Our target is a bacterial DUF488 domain-containing protein, or possibly one domain of it: MSREARIRVARIYDDVEPDDGQRVLVDRIWPRGIRKDDPRVGIWCKGVAPSTELRQWYHHQPERFDEFAARYEAELSGSAALAELHTLAQGGVVTLVTATREVAGSHVAVLANLLKAR

The site on it spans several loops and neighbouring helices, and we began with this antibody Fv, numbered sequentially along each chain: VH: QVQLVQSGAEVKKPGASVKVSCKAFGYTFTIYDLHWVRQAPGQGLEWVGWINPDDGDTNYAQKFQGRVTMTRDTSISTAYMELSRLRSDDTAVYYCARLIINRLNPNNPDYWGQGTMVTVSS VL: DIQMTQSPSSVSASVGDRVTIACRASQSLKNFLNWYQQRPGKAPQLLIYAASKLESGVPSRFSGSGSGTDFTLTINSLQPEDFATYYCQQAYRRNLTFGGGTKLEIK

Predicted starting complex, target first:
Amino acid sequence: MSREARIRVARIYDDVEPDDGQRVLVDRIWPRGIRKDDPRVGIWCKGVAPSTELRQWYHHQPERFDEFAARYEAELSGSAALAELHTLAQGGVVTLVTATREVAGSHVAVLANLLKAR
Amino acid sequence: QVQLVQSGAEVKKPGASVKVSCKAFGYTFTIYDLHWVRQAPGQGLEWVGWINPDDGDTNYAQKFQGRVTMTRDTSISTAYMELSRLRSDDTAVYYCARLIINRLNPNNPDYWGQGTMVTVSS
Amino acid sequence: DIQMTQSPSSVSASVGDRVTIACRASQSLKNFLNWYQQRPGKAPQLLIYAASKLESGVPSRFSGSGSGTDFTLTINSLQPEDFATYYCQQAYRRNLTFGGGTKLEIK
């Protein structure tokens, strides 16, 4: 299975698809409107989410994305949570899910690229 | 290799409490929910609740609300289940388990502890 | 709050027989149903996940089928080690539920 084929991205509010493989919520904050037992949350891997400080600094400002990505990658260096996510992705499809409206300019885009590169 | 190791058997009197431990090995403890499931002698499997080890959030089956407390200590990768005001029908084997919902991938199997027998008798 | 109904509660069968066990859910699970085998004195062991996918190391005589609310476990050509109790379990919602179990006994 190619690395690109095994990593998908979706919003948490999208229905569970059979082809999602393992859904992994990668936000630090529990999504609004999602019950504790909601089936759309597979594994909650909040440990890979950016620090609160970095997320607040970024504030979804697109002009800051390159610096955000670099700082976020630095936060993930040596992360046990990221290592677990790599292990999941080696065995099948993983869908990274987020409540963020702008997925392409979010931490999920950075995570997806990191998982595909390996 | 992933392993869940539980504390030893307990004998308790009615009205007492019991606290069962579950130590996790071989994976990042905080990422996966831990579930507690019990089985009375000769009976089926009964879900007790889950704990998210990262933030300590819990959800309990309605039958156990008010009597069960699930906690964890992330520094030693250990989860706990405490059941209070024990009655004779709480006699069961109590399992901790790392169980995954919505699983479609082969590389993320379930893991069960060995079980802890709790006997409640006068 | 998903209720699981499993039938039959027990089956008597001989080595070499084919056995079918049914499980019904009170609401759609899509394909997120697991089957467990439990031998006396042991923890449950996963046989099948996602309704039809065999866990690693499970013999091919075990198969699962179904989706939505109705699911079946089939054991072809029973072996002596297959006499155990079988449970279905919904793995769709985080608040898990198990079927009542089916005890498979030697005839």

Every structure and outcome I'll describe was computed, and none was measured. In the starting model, the heavy chain reached across target residues G42 to K46, the helix around E84, and G21. The light chain met target V16, and both chains touched the target stretch from K36 to P39. Each candidate made one swap in the working design, meaning the best variant so far.

The first candidate, heavy D55Y, underperformed the starting design in silico. This CDR-H2 aspartate had formed a salt bridge with target K46, whereas tyrosine lay against K46 and W44. Heavy N105 also shifted its backbone hydrogen bond from target V93 to L88. The added packing probably did not make up for the lost charge pair.

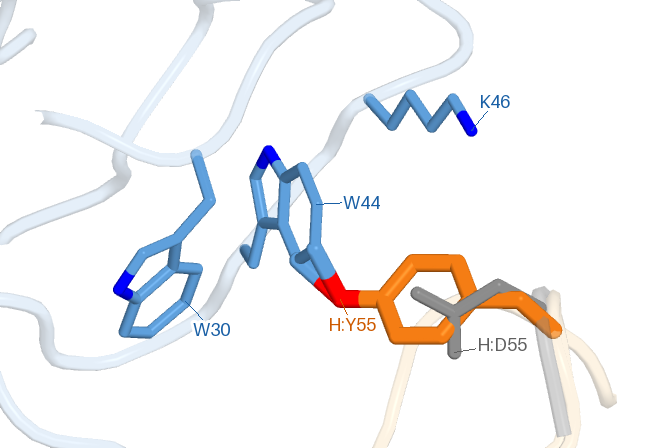
Heavy D55Y, with the old side chain in gray, the new one in orange, and target W30, W44 and K46 in blue. Throughout, dashed lines are the polar contacts of just the one model drawn; only those that persist from model to model count as bonds in the text.

With light R94N, in CDR-L3, predicted affinity decreased sharply. The arginine had hydrogen-bonded to the backbone of target K36 and rested against D37. After the swap, the antibody could not be placed reliably on the target. Asparagine can donate hydrogen bonds too, but it may have lacked the reach or the charge.

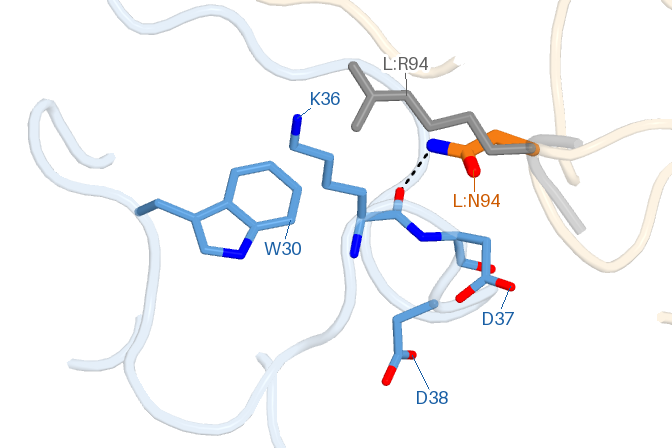
Light R94N beside target W30, K36, D37 and D38.

Next door, light R93D underperformed by a wide margin in silico. This arginine had made a salt bridge with target D37 and leaned on P39, and with aspartate no dependable binding arrangement emerged. Reversing the charge would set one carboxylate near another, so repulsion was a plausible cause.

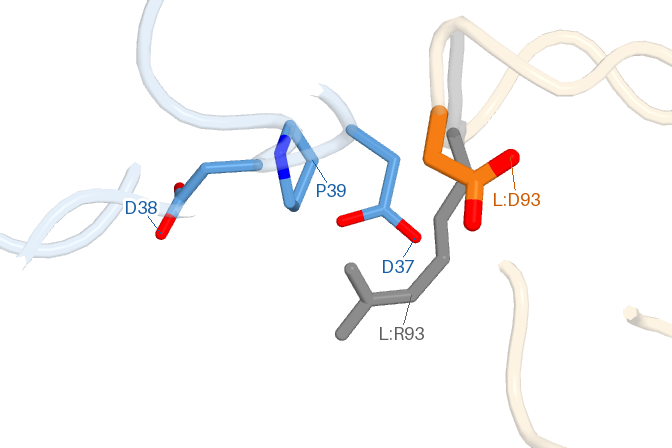
Light R93D with target D37, D38 and P39.

Light R94G brought a large decrease in predicted affinity. Glycine left no side chain to reach the target's K36 backbone or cover D37, and the modelled complex again became uncertain. Extra flexibility in the loop may have added to the cost.

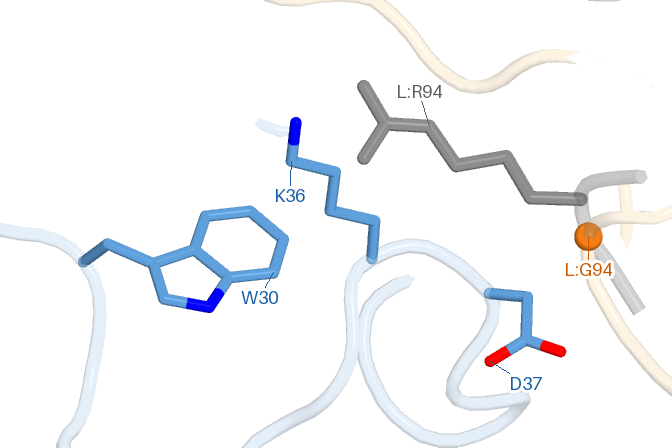
Light R94G near target W30, K36 and D37.

Heavy L104A, in CDR-H3, outperformed the starting design in silico and became the working design. Leucine had touched target P18 and G21, while alanine kept only G21. Meanwhile, light N31 picked up the contact with target P18, and light K30 gained a salt bridge to target D15. My reading is that the smaller side chain let the light chain settle against this edge of the site.

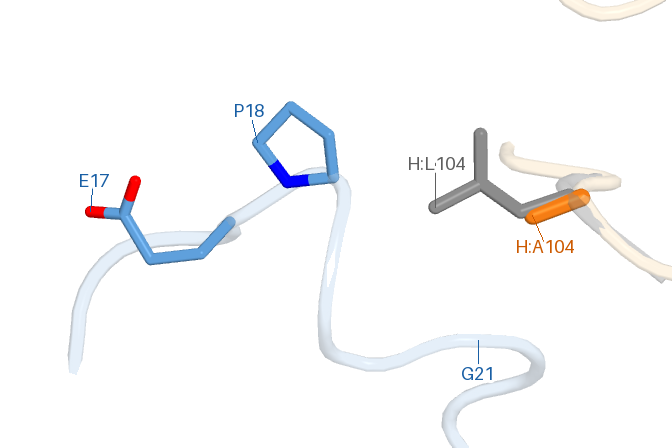
Heavy L104A alongside target E17, P18 and G21.

Heavy D110P increased predicted affinity, and it was carried forward together with heavy L104A. Neither aspartate nor proline made a consistent target contact from this CDR-H3 position, so the contacts did not explain the gain. Proline restricts the backbone and might have steadied the loop, though removing a charge could also have mattered.

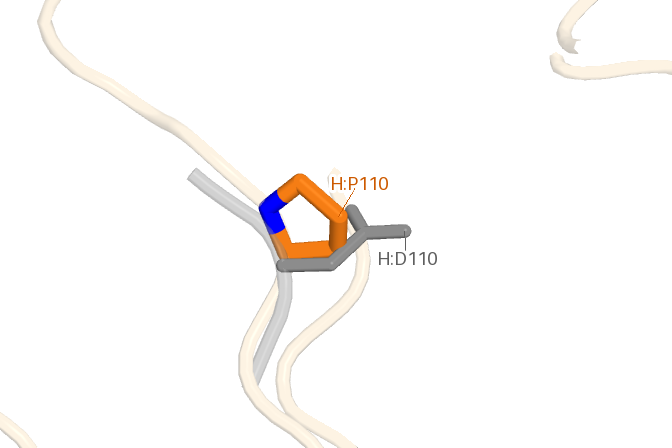
Heavy D110P, with no target residue close enough to be drawn.

Heavy N102W, also in CDR-H3, greatly underperformed that two-swap working design in silico. Asparagine had hydrogen-bonded to the backbone of target P39, and tryptophan gave that up to lie against V16. Nearby, heavy N105 lost its contacts with target G21, G92 and V93. Despite some new packing elsewhere, the bulky ring appeared to disturb the loop's fit.

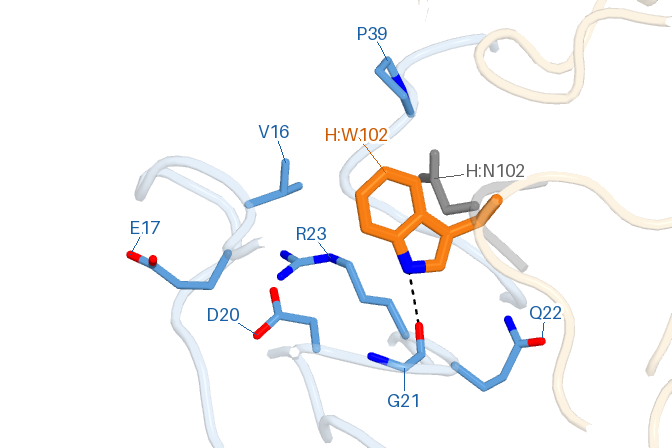
Heavy N102W among target residues including V16, G21, R23 and P39.

Predicted affinity also decreased steeply with heavy N102Y. Tyrosine kept a hydrogen bond to the target's P39 backbone, added one to that of R40, and touched V16, R23, P39 and G42. Yet heavy N105 again lost its original partners, moving to target L88 and G91. Both aromatic swaps suggested that bulk here came at a neighbour's expense, however well connected the new residue looked.

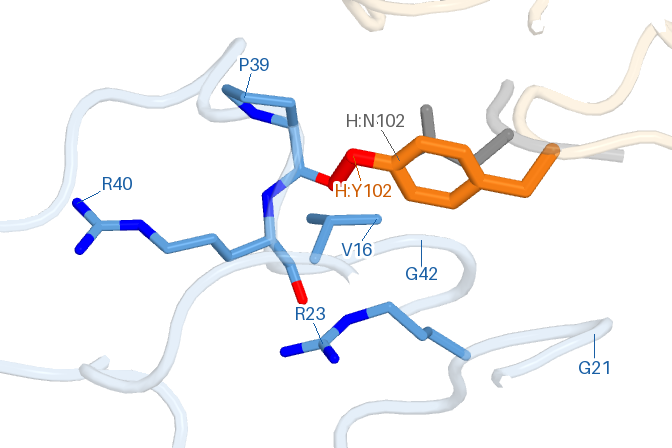
Heavy N102Y with target V16, G21, R23, P39, R40 and G42.

Heavy I101V left predicted affinity essentially unchanged, and the working design kept its isoleucine. Both side chains sat against target G42 from CDR-H3. Valine is branched like isoleucine but one carbon smaller, and that carbon apparently contributed little.

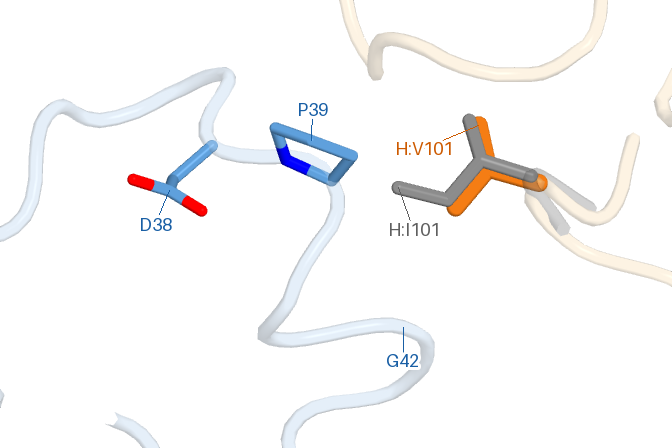
Heavy I101V near target D38, P39 and G42.

Over in CDR-L1, light F32I underperformed in silico. The phenylalanine ring had made a hydrophobic contact with target V16, but isoleucine held no lasting contact with the target. Being hydrophobic was seemingly not enough without the ring's reach.

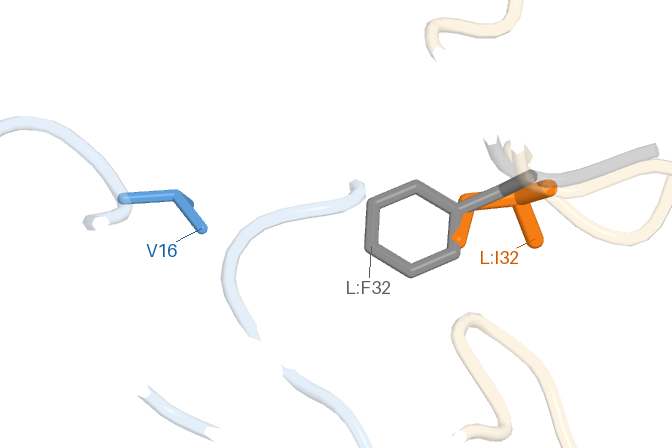
Light F32I and target V16.

For light R94W, the decrease in predicted affinity was large. Where arginine had engaged the target's K36 backbone and D37, tryptophan yielded no trustworthy placement of the antibody. Taken with asparagine and glycine, this suggested that size alone was not the issue, and that the position favored a long, flexible, positively charged donor.

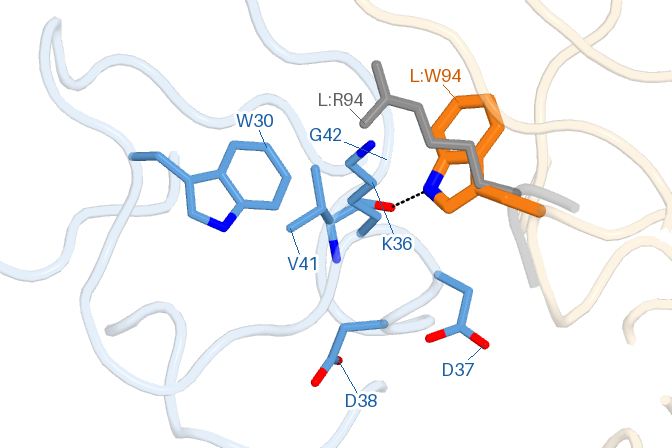
Light R94W among target residues including W30, K36, D37 and D38.

The candidate carrying light Y92I substantially underperformed in silico. This CDR-L3 tyrosine had rested on target P39, which isoleucine only grazed. Aromatic faces pack well against proline rings, and losing that fit was a likely reason.

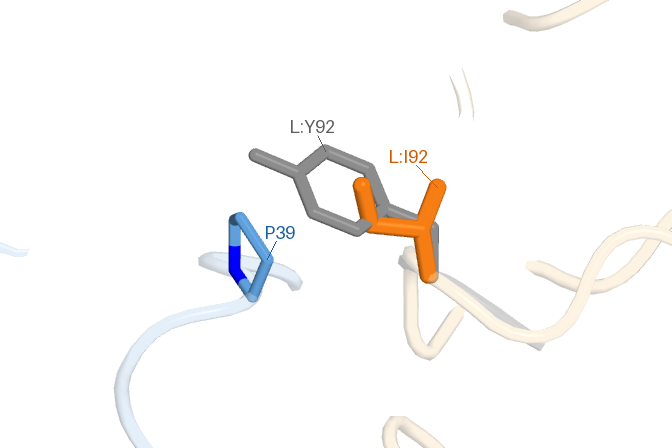
Light Y92I and target P39.

Predicted affinity decreased with heavy N107W, in CDR-H3. Asparagine had hydrogen-bonded to the backbone of target T87 and L88 while touching G91, and tryptophan retained only the G91 contact. The end of a helix exposes backbone groups, which a small amide was probably better shaped to meet.

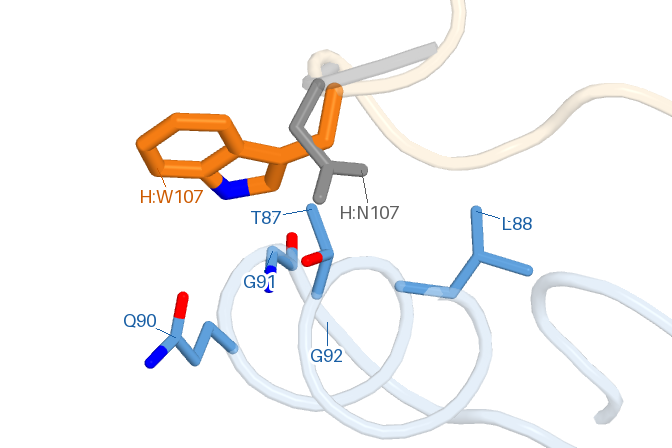
Heavy N107W beside target T87, L88, Q90, G91 and G92.

Light R93S underperformed the working design in silico. Serine found a hydrogen bond to the backbone of target D37, but gave up arginine's salt bridge to that residue and its contact with P39. The penalty was milder than aspartate's had been in the starting design, consistent with an acidic patch that preferred a positive partner and tolerated a neutral one better than a negative one.

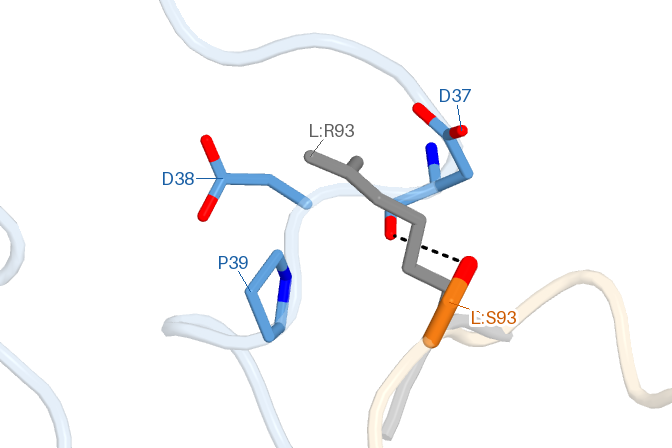
Light R93S with target D37, D38 and P39.

The best design overall combined heavy L104A and heavy D110P, and it far outperformed the start in silico, with a confidently modelled interface. Here is its sequence: VH: QVQLVQSGAEVKKPGASVKVSCKAFGYTFTIYDLHWVRQAPGQGLEWVGWINPDDGDTNYAQKFQGRVTMTRDTSISTAYMELSRLRSDDTAVYYCARLIINRANPNNPPYWGQGTMVTVSS VL: DIQMTQSPSSVSASVGDRVTIACRASQSLKNFLNWYQQRPGKAPQLLIYAASKLESGVPSRFSGSGSGTDFTLTINSLQPEDFATYYCQQAYRRNLTFGGGTKLEIK

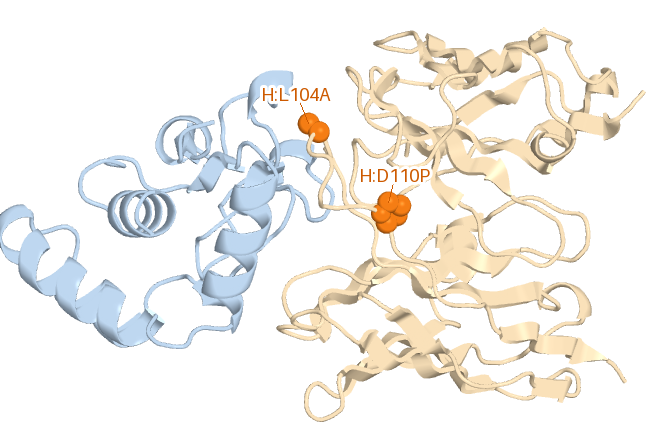
The whole final complex, with the target in pale blue, the binder in pale orange, and the side chains from heavy L104A and D110P as orange spheres.

So what did this target want from a binder? On the light chain, the predictions favored arginines at 93 and 94, facing the target's K36 to P39 stretch, and aromatic rings at 92 and 32, against target P39 and V16. On the heavy chain, they favored asparagines at 102 and 107 to meet the target backbone, with heavy N105 left in reach of target V93. Aspartate was preferred to tyrosine at heavy 55, although its salt bridge was not a steady feature of the final model. Heavy I31 and Y32 near target E84, and heavy W50, D57 and T58 around target K36, also formed part of the interface but were never varied.

The predictions further favored a small side chain at heavy 104 and proline at heavy 110, and accepted either isoleucine or valine at heavy 101. They argued against large aromatics in place of those backbone-binding asparagines, against trading the light chain's contacting rings for isoleucine, and against removing either CDR-L3 arginine or bringing a negative charge up to target D37.